The target is a DUF4168 domain-containing protein from Cyanophyceae.

Target sequence: MPTRLTLTLLLLLTCLHRPAWGQATPSDDRIQRYALIVLELEPIRQAHLEEARRLLGTVNTSGNLCGERNLPTPVQTVCSRYFEKSQRLVEQRGLTIQEFNIITTQAQQDPNLSKRIQEAMLRQRKGF

Starting binder sequence: MKYSEEERKEIKEVFKEMISIFSFFGLVSDFGKNNEAYYESLDDENQELFKEAMEDFKEEYKKK

Co-folded model of the target and the binder:
């Protein structure tokens, strides 16, 4: 008459103390600010990209020209102006540059966040 | 179709803007992986519009 008591005491209380909520998705207010910033950045990005391309000549490049290494000094100057303008716009709309970059990185890895961003961008464009 | 022609145009422009900003920080391979999961999460009409936006983005980038 062997009675087998399988007592599985998995004390995961230390895992429950992990601050998982510290990496929670952005609030709706932050998503709305983020979406507005992205919409307002696009013409600024396009203008600076066009200037950078003229300085390099007519070459086909990826969409992230200012992220490339070994850029000529005139192109580096254009990219620096773009980043400065972008930072000012982000801060004017109530995010820090760190918050903006975190949301961008999270969206690249989270389809539900990307859907929330799309919906917010559409609402702001649907002044139509 | 679920969207009007005007709505389809706006959705496609928003997808192009999202592709643009996500390219800002991503490598090409990382961009493809992340966008694939998002793409697969979309319904059929949004998938169609996303593909059109990606093709438009690539074409516009080559011309400019």
């Amino acid at each position: 008459m062997p009675t087998r008591l399988t007592l599985t005491l998995l004390l995961l209380l230390t895992c429950l103390h992990r601050p998982a909520w510290g990496q929670a998705t952005p609030s709706d207010d932050r998503i709305q600010r983020y979406a507005l910033i992205v919409l307002e950045l696009e013409p600024i990005r396009q203008a600076h990209l066009e200037e950078a391309r003229r300085l390099l000549g007519t070459v086909n490049t990826s969409g992230n020209l200012c992220g490339e290494r070994n850029l000529p000094t005139p192109v580096q100057t254009v990219c620096s102006r773009y980043f400065e303008k972008s930072q000012r716009l982000v801060e004017q709309r109530g995010l820090t540059i760190q918050e903006f970059n975190i949301i961008t990185t999270q969206a690249q890895q989270d389809p539900n966040l990307s859907k929330r961003i799309q919906e917010a961008m559409l609402r702001q464009r649907k002044g139509f | 179709m679920k969207y009007s022609e005007e709505e389809r145009k706006e959705i496609k422009e928003v997808f192009k803007e999202m592709i643009s900003i996500f390219s800002f920080f991503g490598l090409v391979s990382d961009f493809g992986k992340n966008n694939e999961a998002y793409y697969e999460s979309l319904d059929d009409e949004n998938q169609e519009l996303f593909k059109e936006a990606m093709e438009d983005f690539k074409e516009e980038y080559k011309k400019k």

All structures and changes in binding described here come from computation rather than measurement.

## Serines 20 and 23

The binder's S20, in its first helix, hydrogen-bonds to the target's E42 and R45, while S23 only grazes target N64. How do S20→L and S23→L alter the interaction?

The predicted interaction is diminished, so the starting design stays. L20 rests against R45 but cannot make the serine's hydrogen bonds, and L23 finds no lasting partner. Placing a greasy side chain beside charged residues may be the cost, though the mutations are not tested separately.

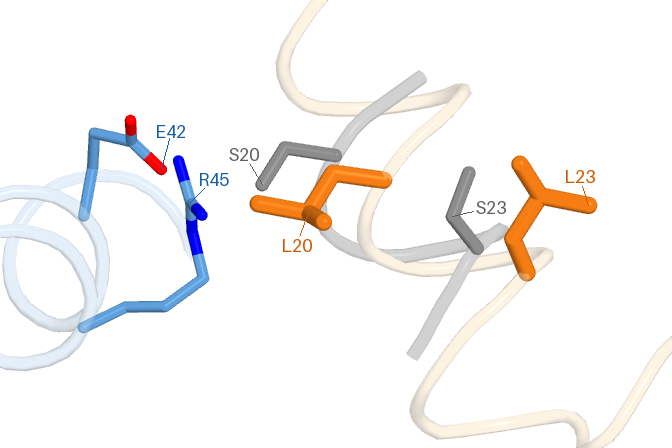
S20→L and S23→L near target E42 and R45, with old side chains in gray, new ones in orange and target residues in blue. Only one of the repeated predictions is pictured each time, with dashes for its possible hydrogen bonds; some don't hold up in repeat predictions, and the text doesn't count them.

## Along the first helix

Binder E7 lies against target F128, E13 brushes R125, and M18 packs against S114, Q118 and M121. What happens to binding with E7→N, E13→I and M18→Q?

Predicted binding decreases sharply, and the model cannot place this variant with confidence. M18 has the broadest contacts of the replaced residues, so its change to polar glutamine is a plausible but unproven cause.

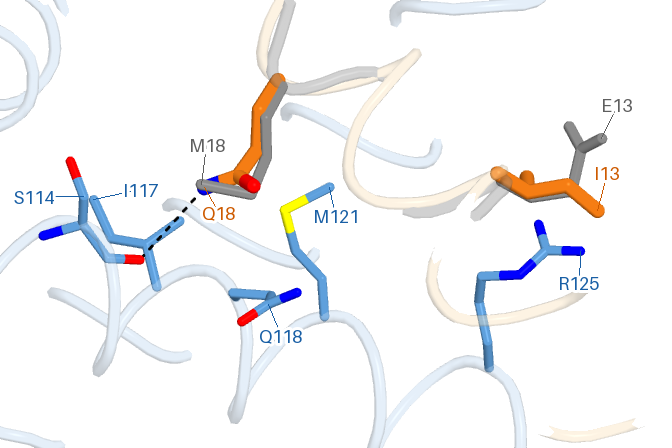
M18→Q and E13→I with target S114, I117, Q118, M121 and R125.

## Positions 20, 37 and 64

Binder S20 bonds to target E42 and R45, A37 in the second helix touches P111, and the terminal K64 makes a backbone hydrogen bond to R53. Are S20→D, A37→P and K64→I tolerated?

Yes, with predicted affinity about unchanged, and the starting design is kept. D20 forms a salt bridge with R45 and a hydrogen bond to Q46, but also sits near the like-charged E42, so attraction and repulsion may cancel. P37 still touches P111, and I64 leans on R53.

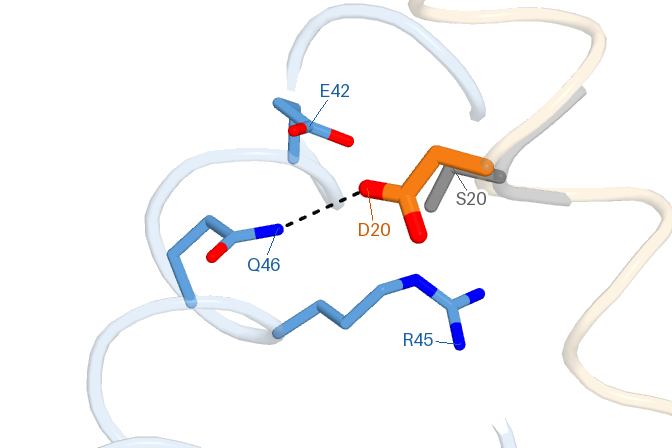
S20→D among target E42, R45 and Q46.

## Positions 6 and 15

In the binder's first helix, E6 has no consistent contact with the target, whereas F15 packs against Q118. How does binding shift, if at all, with E6→Q and F15→R?

It shifts far downward in the prediction, leaving no reliable bound structure. The likelier culprit is F15→R, which exchanges an aromatic ring at the interface for a flexible, charged side chain.

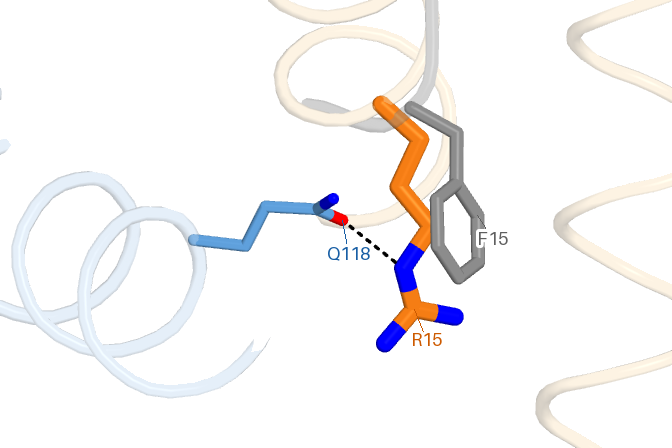
F15→R beside target Q118.

## The binder's tail

Binder K64 reaches target R53 through a backbone hydrogen bond. What does K64→Q alone do to predicted affinity?

It holds about steady, and the mutation is not adopted here. Q64 makes no persistent contact, which suggests that the link from this end of the chain contributes little.

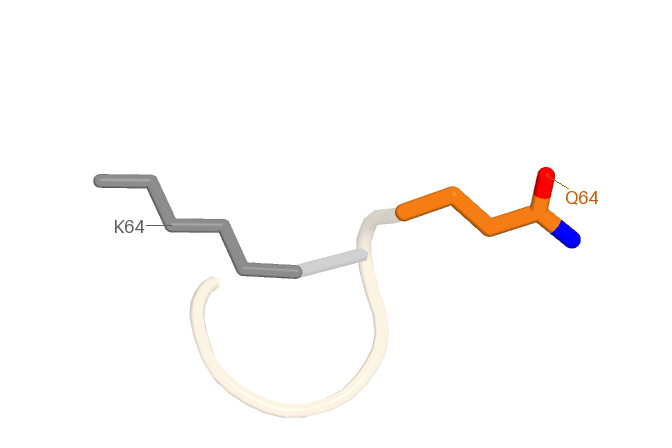
K64→Q, with the old binder laid onto the new pose and no target residue close enough to draw.

## Positions 13, 14 and 61

Binder E13 skims target R125, and V14 nestles among Q118, M121, L122 and R125. In the third helix, Y61 lies against target L49, R53, T61 and G63, with a backbone hydrogen bond to R53. Where does a variant with E13→S, V14→I and Y61→R rank?

It is predicted to bind less well than the starting design, and its placement is uncertain. Arginine at 61 might be repelled by R53, or isoleucine might crowd position 14, but this variant cannot tell those explanations apart.

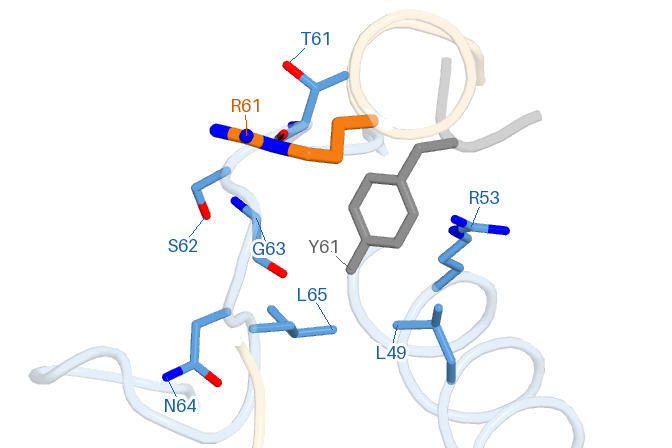
Y61→R near target L49, R53 and the stretch from T61 to L65.

## The loop and the second helix

The binder's loop residue F24 packs against target F83 and makes a backbone hydrogen bond to N64. Binder A37 touches P111, while Y38 lies along P111, S114 and K115 and hydrogen-bonds to Q118. What do F24→G, A37→P and Y38→F do to the interaction?

The modelled interaction is enhanced, and all three mutations enter the best design so far. G24 only brushes R45, P37 stays on P111, and F38 packs against S114, K115 and Q118. Binder S41 also gains contact with P111. Glycine may free the loop and phenylalanine may seat better, but the credit cannot be divided from this variant alone.

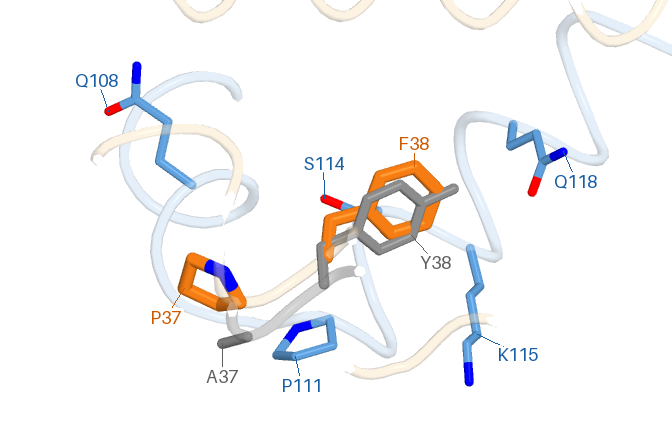
Y38→F and A37→P with target Q108, P111, S114, K115 and Q118.

## Positions 14 and 64

Binder V14 is surrounded by target Q118, M121, L122 and R125, and K64 now has just a glancing contact with R53. What happens to binding with V14→T and K64→Q?

Predicted binding increases, and both mutations are carried forward. T14 keeps the packing on Q118, M121 and L122 and adds a hydrogen bond to R125, while Q64 merely skims R53, T58 and V59. Threonine is shaped like valine but carries a hydroxyl, which could suit this partly polar site. It is the likelier contributor, since K64→Q made little difference on the starting design.

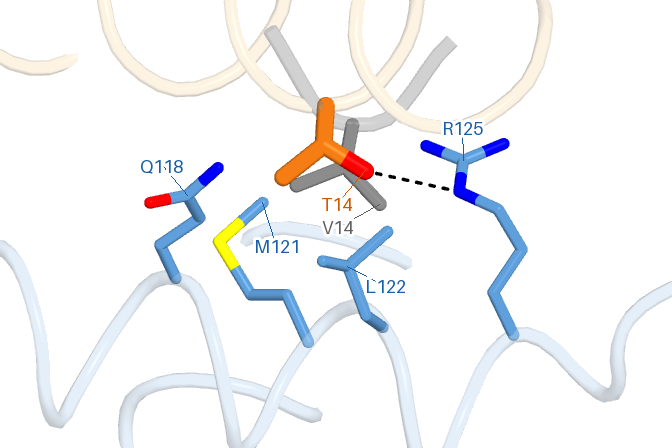
V14→T among target Q118, M121, L122 and R125.

## A hydroxyl at 38

Binder F38 rests against target S114, K115 and Q118. Is F38→Y tolerated without loss of affinity?

No, predicted affinity is lost, and F38 stays. Tyrosine regains its hydrogen bond to Q118 and its contact with P111, but binder E17, N34 and S41 lose their packing on target M121, Q108 and P111, respectively. This single mutation shows a preference for phenylalanine, perhaps because making room for the hydroxyl disturbs neighboring contacts.

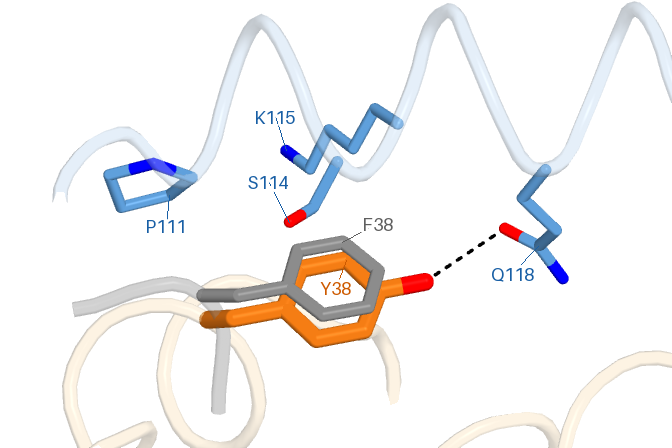
F38→Y with target P111, S114, K115 and Q118.

## Positions 14 and 38

Binder T14 packs against target Q118, M121 and L122 and hydrogen-bonds to R125, while F38 covers S114, K115 and Q118. Which way does binding shift with T14→V and F38→L?

The prediction shifts steeply downward. V14 keeps the packing but not the hydrogen bond, and L38 reaches only S114. Leucine probably cannot replace the ring's broad, flat surface, although the change at 14 may share the blame.

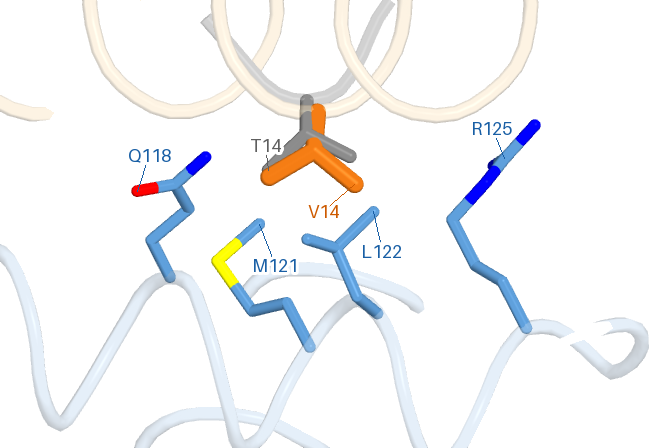
T14→V beside target Q118, M121, L122 and R125.

## Positions 37 and 38

Binder P37 sits on target P111, and its neighbor F38 on S114, K115 and Q118. How does predicted affinity respond to P37→A and F38→W?

It falls a long way, and no dependable complex emerges. The starting design accommodates alanine at 37, so suspicion falls more on tryptophan, which may be too bulky to lie against this target helix.

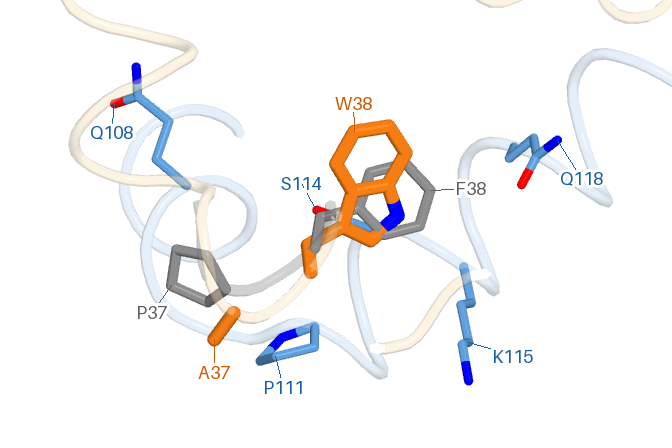
F38→W and P37→A with target Q108, P111, S114, K115 and Q118.

## Asparagine 35

N35, in the binder's second helix, makes no sustained contact with the target. How does N35→A rank against the best design so far?

It ranks higher in predicted binding and becomes the best design so far. A35 has no regular contact either, but the interface adjusts elsewhere. Binder I21 gains packing on target Y34 and a backbone hydrogen bond to Q108, and F25 gains V38. Binder F22 loses its contact with A107 and its bond to Q108, and F25 stops packing on Y82. Alanine favors helices more than asparagine does, so the benefit may come through the binder's own fold.

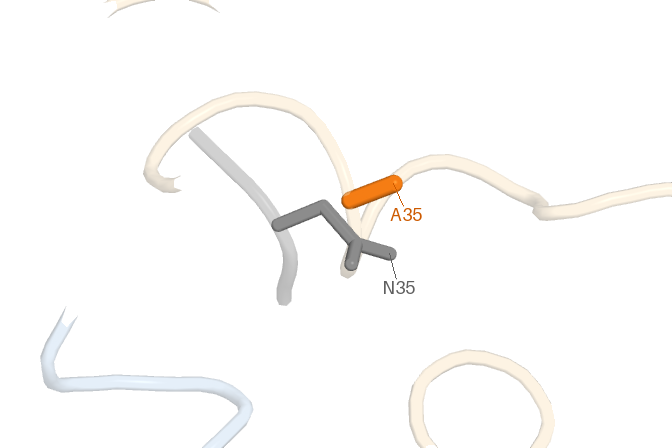
N35→A, with no target residue close enough to draw.

## Positions 14, 27 and 37

The binder's loop residue L27 packs among target R45, H48, L49, C66 and Y82, with backbone hydrogen bonds to N64 and L65. Binder T14 now touches M121 and L122, and P37 touches P111. How do T14→V, L27→T and P37→L alter the interaction?

The computed interaction is greatly diminished. The binder shifts on the target, and T27 contacts only G63. Since V14 still packs around M121 and L122, and L37 stays on P111, the vacated leucine site is the most likely explanation.

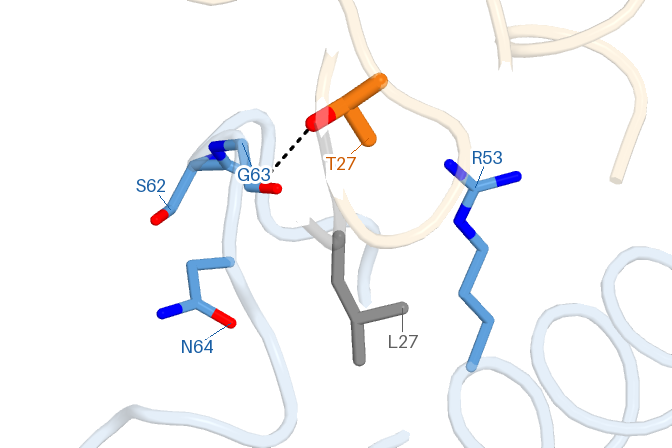
L27→T near target R53, S62, G63 and N64, with the old binder laid onto the new pose.

## Leucine 27 on its own

Binder L27 occupies the site lined by target R45, H48, L49, C66 and Y82. What happens to binding with only L27→G?

Predicted binding drops heavily. G27 just grazes G63, and both the packing and the backbone bonds to N64 and L65 disappear. This isolates L27 as important, probably as an anchor whose side chain holds the loop where its backbone can pair with the target.

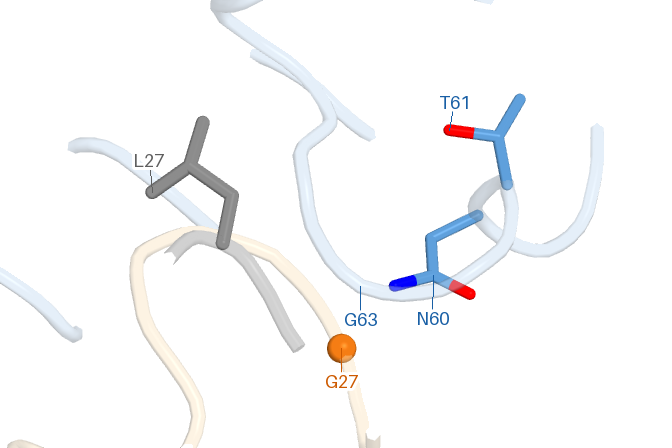
L27→G near target N60, T61 and G63, with the old binder laid onto the new pose.

## Glutamate 17

In the binder's first helix, E17 lies against target E42 and forms a salt bridge with R125. Is E17→I tolerated?

Yes, predicted affinity is roughly unchanged, and E17 is retained. I17 packs against target V38, L39, E42 and M121, so hydrophobic contact seems to make up for the lost salt bridge.

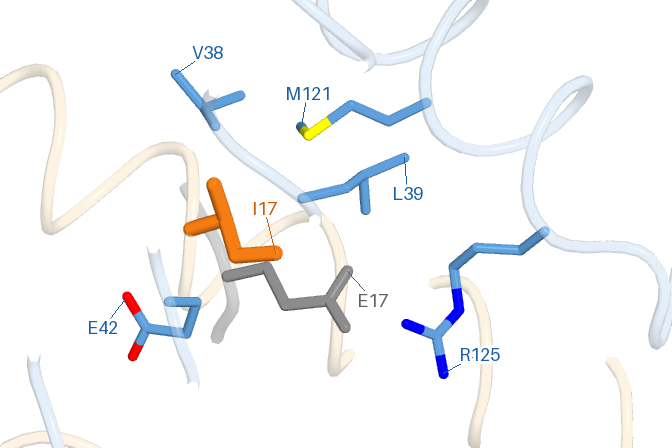
E17→I with target V38, L39, E42, M121 and R125.

## Positions 22, 26 and 38

Binder F22 packs against target Q108, the loop's G26 makes a backbone hydrogen bond to R45, and F38 lies on S114 and K115. How does binding shift with F22→I, G26→S and F38→S?

It is predicted to shift far downward, with no trustworthy docking arrangement. The variant removes two aromatic rings and a glycine that may let the loop turn, and any of those losses could matter.

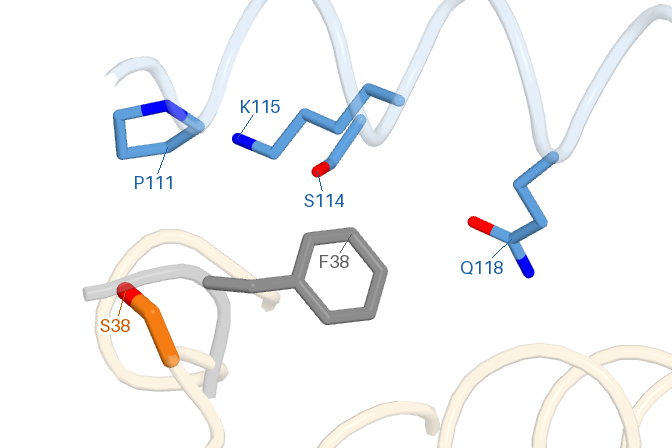
F38→S with target P111, S114, K115 and Q118, the variant laid onto the earlier design's pose.

## Positions 14 and 21

Binder T14 touches target M121 and L122, while I21 packs against Y34 and V38 and bonds through its backbone to Q108. What do T14→I and I21→S do to predicted affinity?

It falls sharply, and the model does not settle on a convincing complex. Serine probably leaves a hydrophobic patch uncovered. Isoleucine at 14 also appeared in an earlier variant that fared poorly, so it may contribute.

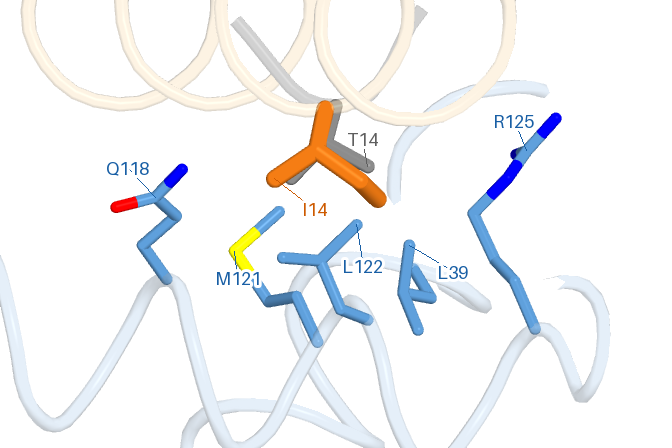
T14→I with target L39, Q118, M121, L122 and R125.

## What this target wants

The best design overall carries V14→T, F24→G, N35→A, A37→P, Y38→F and K64→Q. It is predicted to bind far better than the starting design, with a confidently modelled interface.

Final binder sequence: MKYSEEERKEIKETFKEMISIFSGFGLVSDFGKNAEPFYESLDDENQELFKEAMEDFKEEYKKQ

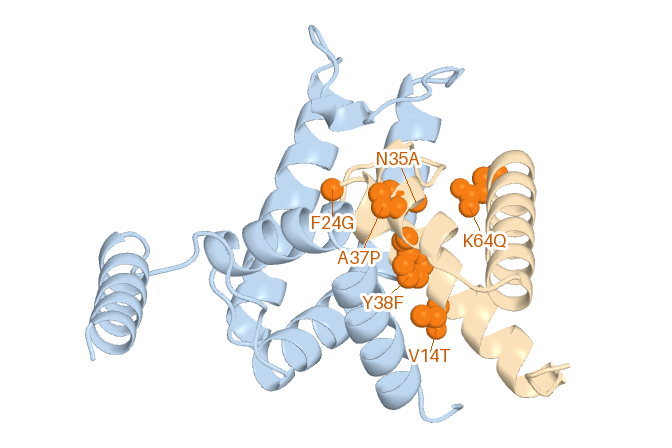
The whole final complex, with the target in pale blue, the binder in pale orange and side chains that differ from the start as orange spheres.

The predictions most clearly favor leucine at binder position 27, tucked among target R45, H48, L49, C66 and Y82, and phenylalanine at 38, against S114 and K115. Glycine at 27 and tyrosine at 38 each lower predicted binding on their own. Variants with threonine at 27, or leucine, tryptophan or serine at 38, also do poorly, though alongside other mutations.

Binder F15, M18, I21, F22 and F25 supply further hydrophobic packing, and combined mutations caution against polar replacements at 15, 18 and 21. Position 14 appears to suit a compact threonine beside target M121 and L122, and position 20 a small polar residue near E42 and R45. Position 17 accepts glutamate or isoleucine, and 64 seems permissive. Away from the contact surface, the predictions favor alanine over asparagine at 35, possibly because it steadies the binder's second helix.